Redesigning a nanobody against RimP

The target is ribosome maturation factor RimP from Streptococcus pneumoniae: MDAIATIVELVREVVEPVIEAPFELVDIEYGKIGSDMILSIFVDKPEGITLNDTADLTEIISPVLDTIKPDPFPEQYFLEITSPGLERPLKTKDAVAGAVGKYIHVGLYQAIDKQKVFEGTLLAFEEDELTMEYMDKTRKKTVQIPYSLVSKARLAVKL

The starting binder is a nanobody of 126 residues: EVQLVESGGGLVQPGGSLRLSCAASGRTSGLHLQAWYRQAPGKGRELVAGILGFGSTNYADSVKGRFTISRDNAKNTLYLQMNSLRPEDTAVYYCAASHLLRKGPGTIPESLYSYWGQGTLVTVSS

Predicted complex (target, then binder):
């Protein structure tokens, strides 16, 4: 097992329970920026995260990280609580369901209609199937995508 | 997002004192790392003093016992009290801050400070 993946799993186990509505845990990353280890915890809420929100969450999350025994962190690290920005990853079924009506990007394990990437409006997510509307040149088309084929999903910016 | 504005620099004789202030505005909640850096003419920027969170501070060896870093959270203001000033303290002094929180022992790399002030000049000369 990847040491980084193990740390992220341990962090998720203690952090996810303390992040309560209206907040949503979006993602956890642990890695180097330059020579420094950064643990980034991405959070959001429906009306957008504020800096007071991230400060409050830091006070809640920082002590919880110290409860992980034995200490999984091999060296000094820096904790960051932040928002994911405009192209938020959609890593769970609940996240995909919450993106109904929004412009999204979906990558697939296997092609559908000879395409492995679809970008468009998520019209529905029902019975583990995405219905997306996208533009093929000048025509609108619809595709149904089983969630099991989704390798990557994120919010996207329609230009 | 965060604006830092230094003040209090000036000309002072050796042995004198100055107090620098750094007022923070904007996204000031959760500025866990705060520091003073300085840059003398022709030299690189160096750490002077830092607040590392939860009452922890550090100082460069060259200023220990002479300089004191402090913070007034109600005013969102970082201070540097500089006593027994020497000509080698002549530099532009910069306020720096970050929302990052240090976990574990060690030093804070300069590159992790996200916000910097414009600097205030301190000249120590007879």
């Amino acid at each position: 097992m990847d040491a980084i993946a193990t740390i992220v799993e341990l962090v998720r186990e203690v952090v996810e329970p303390v992040i309560e509505a209206p907040f949503e845990l979006v993602d956890i990353e642990y890695g180097k920026i330059g020579s420094d280890m950064i643990l980034s915890i991405f959070v959001d809420k429906p009306e957008g995260i504020t800096l007071n929100d991230t400060a409050d969450l830091t006070e809640i999350i920082s002590p919880v990280l110290d409860t992980i025994k034995p200490d999984p962190f091999p060296e000094q690290y820096f904790l960051e609580i932040t928002s994911p920005g405009l192209e938020r990853p959609l890593k769970t079924k609940d996240a995909v369901a919450g993106a109904v009506g929004k412009y999204i990007h979906v990558g697939l394990y296997q092609a559908i209609d000879k395409q492995k990437v679809f970008e468009g409006t998520l019209l529905a997510f029902e019975e583990d199937e995405l219905t997306m509307e996208y533009m093929d040149k000048t025509r609108k088309k619809t595709v149904q995508i089983p969630y099991s084929l989704v390798s990557k999903a994120r919010l996207a910016v329609k230009l | 997002e965060v604006q830092l504005v230094e003040s209090g620099g000036g000309l002072v004789q050796p042995g004198g004192s100055l107090r620098l202030s750094c007022a923070a505005s904007g996204r000031t909640s959760g500025l866990h790392l705060q520091a003073w850096y300085r840059q003398a003419p022709g030299k690189g920027r160096e750490l002077v003093a830092g607040i590392l969170g939860f009452g922890s501070t550090n100082y460069a060896d060259s200023v220990k016992g002479r300089f004191t870093i402090s913070r007034d959270n109600a005013k969102n203001t970082l201070y540097l009290q500089m006593n027994s000033l020497r000509p080698e303290d002549t530099a532009v002094y910069y306020c720096a801050a970050s929302h990052l929180l240090r976990k574990g022992p060690g030093t804070i790399p300069e590159s992790l400070y996200s916000y910097w002030g414009q600097g205030t000049l301190v000249t120590v000369s007879s």

The site of interest on RimP has a helical side, with L51, N52, A55, T58, E59, S62 and D66, and a strand side, with D36, I38 and the stretch from Y77 to E80. The target's S35 and Q76 sit in adjoining loops. Residues are numbered sequentially along each chain, without an antibody numbering scheme.

All structures and effects on binding here are a prediction model's plausible guesses, not measurements. Each variant is made from, and compared with, the best design so far, called the template.

The first variant is L52V, in the binder's CDR2 loop. Its predicted affinity is seemingly just as poor as the template's. Neither binder settles into a convincing position on RimP, so there are no contacts to compare, and the starting design remains the template.

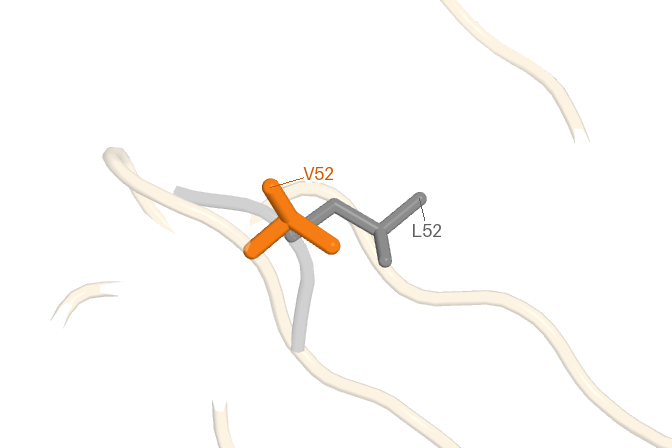
L52V with the old binder overlaid on the new pose, the old side chain gray and the new one orange; target residues, blue in these close-ups, are too distant to be drawn here. Each close-up shows one of several predicted models, with close polar atoms joined by dashes; some don't hold up in repeat predictions, and the text doesn't count them.

The binder with R102Q, in CDR3, is predicted to outbind the template by a wide margin. It now takes up a defined position, with Q102 hydrogen bonding to the target's Q76 and resting against the target's F78. Glutamine is shorter than arginine and neutral, and its amide can both donate and accept hydrogen bonds, which may make it a better partner for another glutamine. This variant becomes the template.

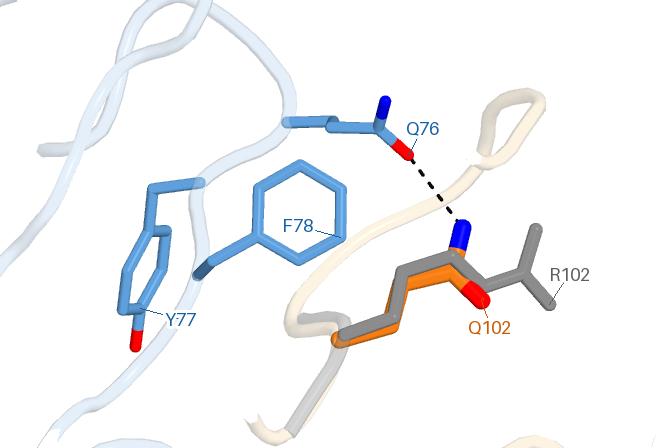
R102Q beside target residues Q76, Y77 and F78.

The binder with S56N+H99R+I108V should bind more avidly than the template, according to the model. In CDR3, H99 only grazes the target's L51 and L79, whereas R99 lies against L51, plausibly using the hydrocarbon part of its long side chain. The binder's V108 keeps the contact that isoleucine makes with the target's F78, and position 56 in CDR2 has no lasting contact either way. R99 is the most visible explanation, but this variant cannot separate the three replacements. All are carried forward.

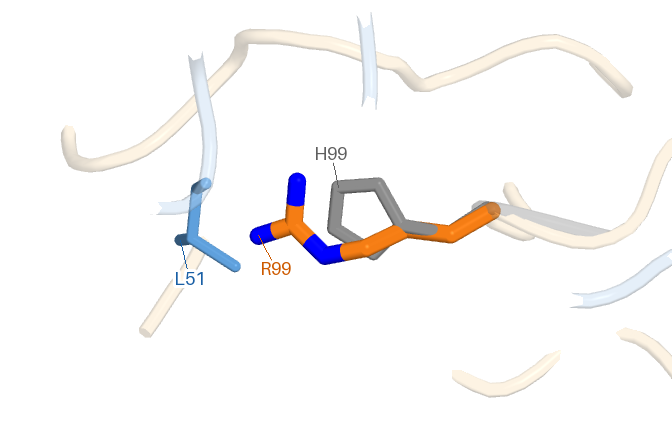
H99R beside target residue L51.

The S29H+K103S+V108M variant's computed affinity is far lower than the template's, and the binder can no longer be placed reliably. In the template, S29 in CDR1 hydrogen bonds to the target's N52, and V108 leans on the target's F78. The binder's K103 does much more: it forms a salt bridge with the target's D66, hydrogen bonds to the side chain and backbone of S62, and lies along Y77, pairing with it backbone to backbone. Serine has neither lysine's reach nor its charge, so K103S is the leading suspect, though the other replacements may contribute. The template stays.

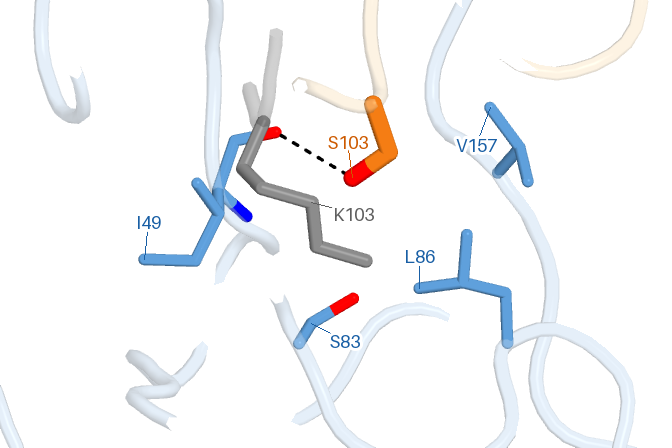
K103S with the old binder overlaid on the new pose, alongside target residues I49, S83, L86 and V157.

The binder with H32Y+P109S is predicted to outbind the template slightly. In CDR1, tyrosine sits against the target's T58, as histidine does. In CDR3, position 109 trades proline's contact with the target's F78 for a serine hydrogen bond to the target's D36. Elsewhere, the binder's L100 reaches the target's I38 and the backbone of G106 bonds to the target's Q76, while S29 loses its close fit against the target's N52. The added hydrogen bonds may account for the small gain, and both replacements are kept.

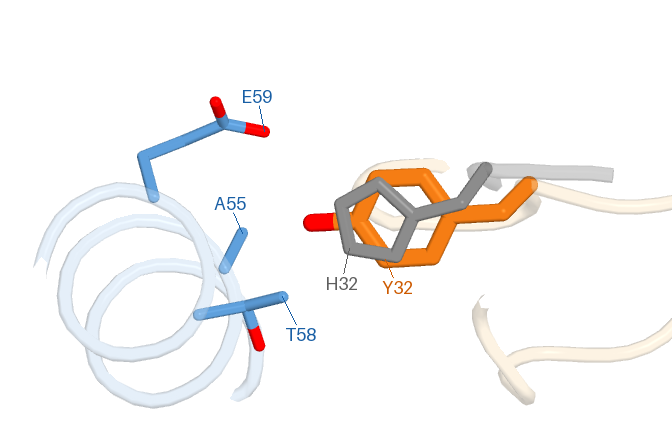
H32Y beside target residues A55, T58 and E59.

The binder with Y32K is expected to bind less avidly than the template. Lysine gives up the contact with the target's T58 and forms a salt bridge with neighboring E59. The binder's S109 and L112 also pick up contacts with the target's S35 and I33, respectively, yet these gains do not compensate. An exposed salt bridge competes with water and ties down a flexible side chain, so it may be worth less here than a ring covering T58. Y32 stays.

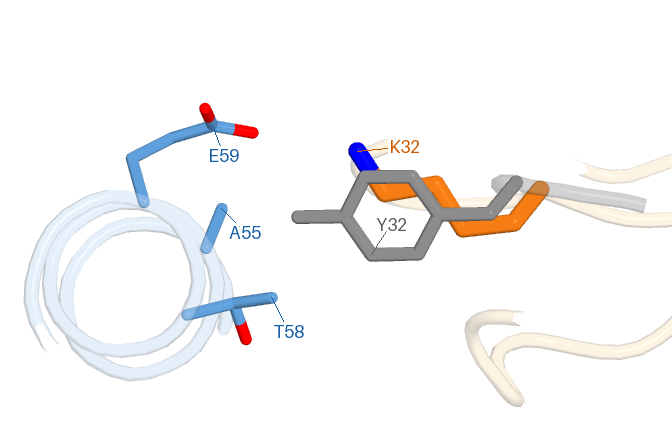
Y32K beside target residues A55, T58 and E59.

Seemingly, the S29F variant's modelled affinity is about the same as the template's. Serine's hydrogen bond to the target's N52 gives way to a ring resting on L51 and N52, and the binder's G106 loses its backbone bond to the target's Q76. Added packing and lost hydrogen bonding appear to cancel, and the template is unchanged.

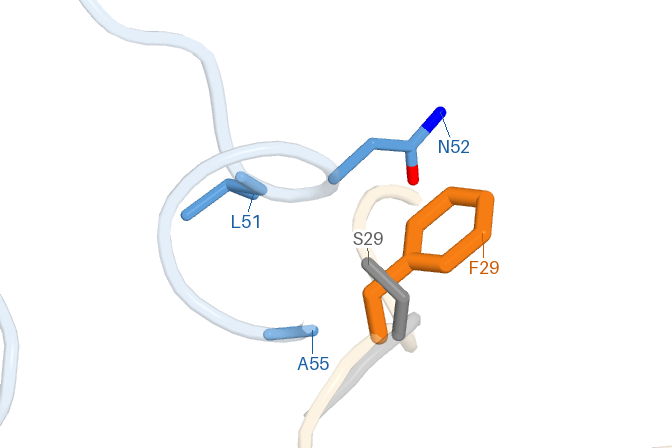
S29F beside target residues L51, N52 and A55.

The binder with S29T+L101I+K103Q falls far short of the template in predicted binding. Q103 keeps a hydrogen bond to the target's S62 and the backbone pairing with Y77, but loses the D66 salt bridge and the bond to the S62 backbone. I101 preserves leucine's backbone pairing with the target's L79 and adds contact with T58, while T29 moves from the target's N52 to L51. The binder's R27 and Y32 also come away from the target's L51 and T58, respectively. A second large loss involving K103 suggests that its charge matters, although it is again not replaced alone. None of these replacements is kept.

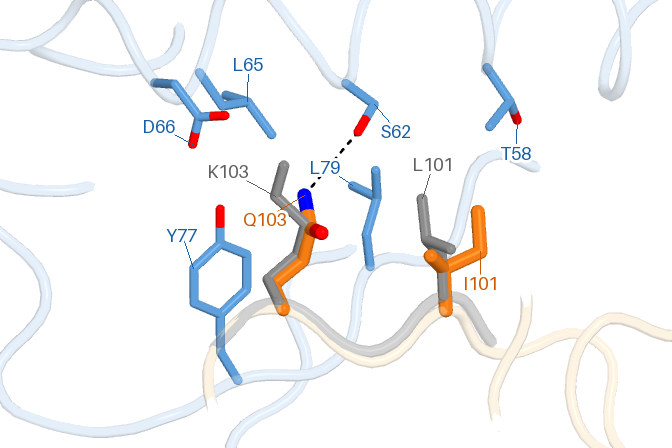
K103Q and L101I beside target residues T58, S62, L65, D66, Y77 and L79.

The binder with S29A+R99H+Q102R is expected to bind far less avidly than the template. Two of these replacements restore starting residues. R102 still lies against the target's Q76 and F78 but lacks glutamine's hydrogen bond, and H99 leaves the target's L51 and merely brushes L79. A29 exchanges the bond to the target's N52 for contact with L51. Given the effect of R102Q alone, its reversal probably explains much of the drop. The template stays.

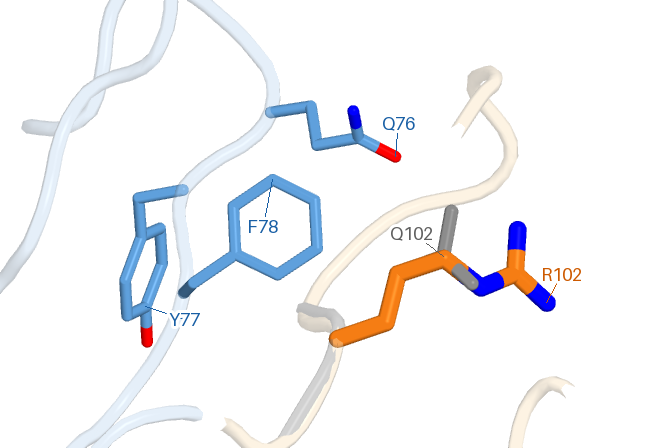
Q102R beside target residues Q76, Y77 and F78.

The R99H+Q102R+T107P variant's predicted affinity is lower than the template's. This time H99 holds on to the target's L51, and P107 retains threonine's backbone hydrogen bond to the target's Q76. The evident loss is again the bond from position 102 to Q76. New contacts from the binder's S29, L101 and S109 apparently cannot make up for it, and the variant is set aside.

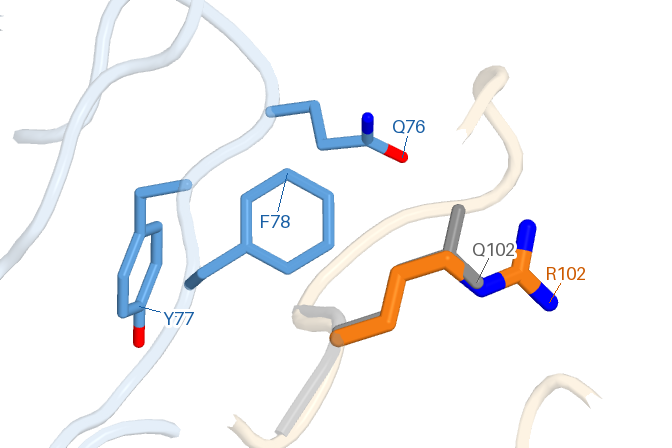
Q102R in this variant, with target residues Q76, Y77 and F78.

The binder with R99H+Q102R+P105K underperforms the template in computed binding. Lysine at 105, like proline, only skims the target's Q76, so it offers little that is new. Meanwhile, R102 keeps only the contact with the target's F78, and H99 hardly reaches the target's L51 and L79. All three variants that restore H99 and R102 lose ground, and all lack the hydrogen bond from 102 to the target's Q76. R99 and Q102 remain in the template, as does P105.

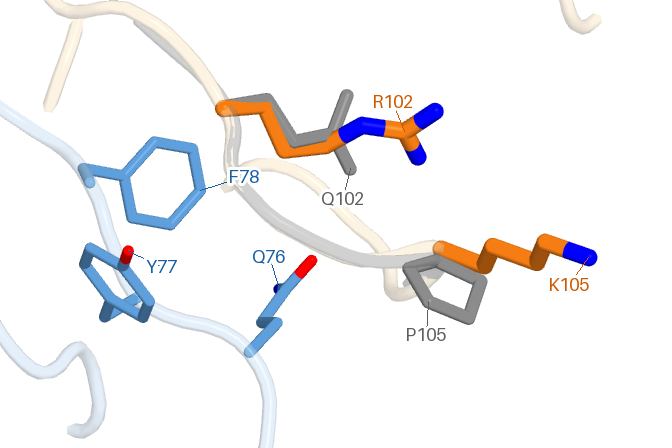
Q102R and P105K beside target residues Q76, Y77 and F78.

The binder with L101F should, by prediction, bind about as avidly as the template. The side chain shifts its contact from the target's L79 to T58 and S62, while the backbone hydrogen bond with L79 persists. That bond does not require a particular side chain, which may explain the tolerance for another hydrophobic residue. The template keeps leucine.

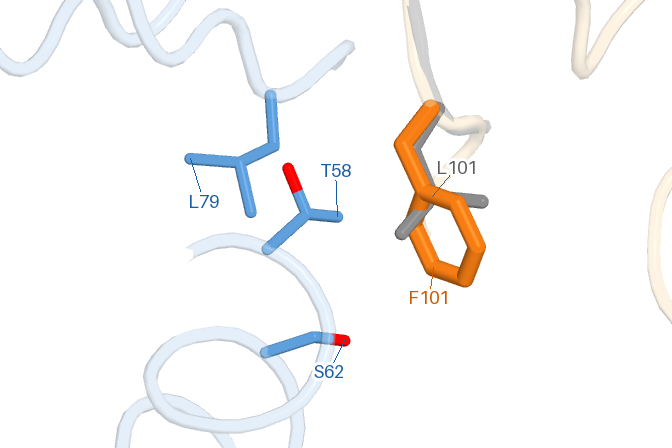
L101F beside target residues T58, S62 and L79.

Seemingly, the S29A+N58E+T107P variant's modelled affinity is slightly higher than the template's. A29 gives up the hydrogen bond to the target's N52 and only brushes N52 and A55. Position 58 in CDR2 has no stable contact before or after, and P107 keeps the backbone bond to the target's Q76. These contacts do not explain the gain, though proline might help by stiffening CDR3. All three replacements enter the template.

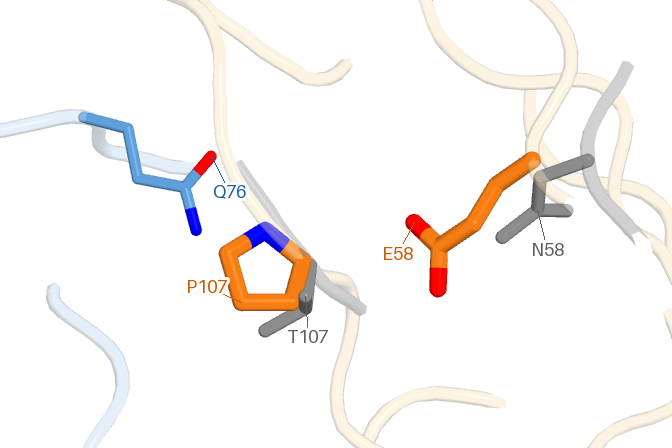
T107P and N58E, shown with target residue Q76.

The binder with G104Y+G106W is predicted to underperform the template severely. Where G104 scarcely meets the target's Q76, tyrosine lies against Q76 and Y77 and hydrogen bonds to D71. W106 also presses against Q76. However, the hydrogen bonds to Q76 from binder positions 102, 106 and 107 all disappear, as does one that the template's Y32 makes to the target's E59. Glycine allows tight turns and takes little room, so the bulky rings probably distort the loop or crowd its partner. Both glycines stay.

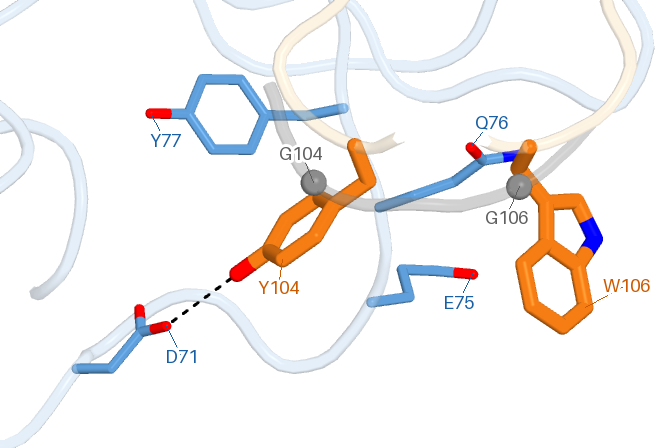
G104Y and G106W beside target residues D71, E75, Q76 and Y77.

The binder with Y32H is expected to bind less avidly than the template. Tyrosine both covers the target's T58 and hydrogen bonds to E59, whereas the smaller histidine hardly reaches T58 and loses the bond. The binder's A29 settles against the target's L51 and N52 without making up the difference. This single replacement supports a contribution from tyrosine itself, and Y32 is retained.

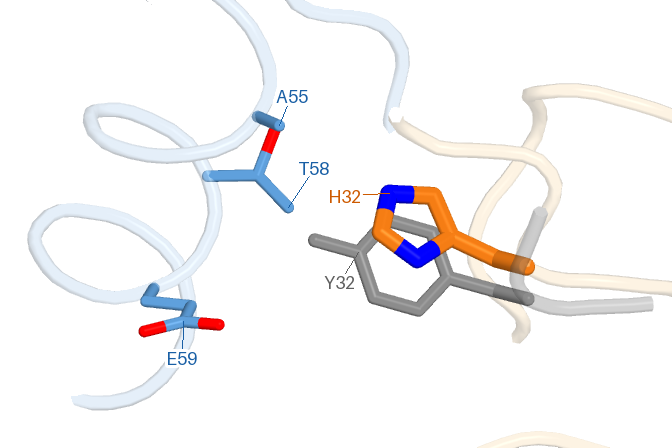
Y32H beside target residues A55, T58 and E59.

The P105G+V108I+S114K variant's computed affinity is lower than the template's. Little changes at the replaced CDR3 positions: 105 still grazes the target's Q76, 108 still rests on the target's F78, and 114 has no lasting contact. The losses are elsewhere, in the hydrogen bonds from the binder's Y32 and S109 to the target's E59 and D36, respectively. Exchanging proline for glycine may loosen the loop, but the cause is not isolated. The template stays.

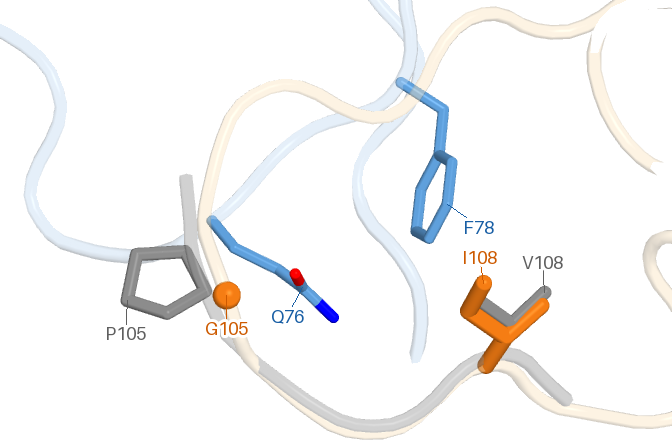
V108I and P105G beside target residues Q76 and F78.

The best design overall carries S29A+H32Y+S56N+N58E+H99R+R102Q+T107P+I108V+P109S. It is predicted to bind far better than the starting nanobody, with moderate confidence in the modelled interface. Its sequence is: EVQLVESGGGLVQPGGSLRLSCAASGRTAGLYLQAWYRQAPGKGRELVAGILGFGNTEYADSVKGRFTISRDNAKNTLYLQMNSLRPEDTAVYYCAASRLLQKGPGPVSESLYSYWGQGTLVTVSS

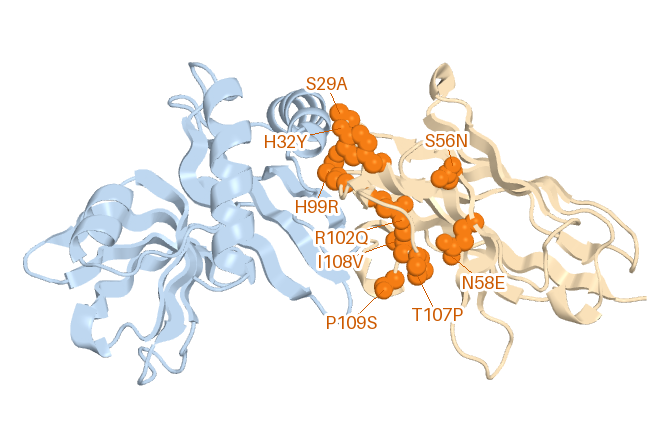
The final complex, with the target pale blue, the binder pale orange and the side chains that differ from the start as orange spheres.

The predictions favor a binder that lays CDR3 along RimP's strand, with the backbones of positions 101 and 103 paired to the target's L79 and Y77. Glutamine at 102, bonding to the target's Q76, has the clearest support. Lysine at 103, reaching the target's S62 and D66, also looks important, though that evidence comes from combined replacements. Position 101 accepts leucine or phenylalanine. Around this core, the binder's hydrophobic L33, L100, V108 and L112 gather on the target's F78, R27 and R99 cover the target's L51, and S109 bonds to the target's D36. In CDR1, tyrosine is preferred at 32, against the target's T58 and E59, while position 29 is more forgiving.

The predictions argue against arginine at 102, lysine or histidine at 32, and probably an uncharged residue at 103. They also disfavor putting large rings in place of both G104 and G106. In these models, extra contacts do not make up for losing the hydrogen bonds around the target's Q76.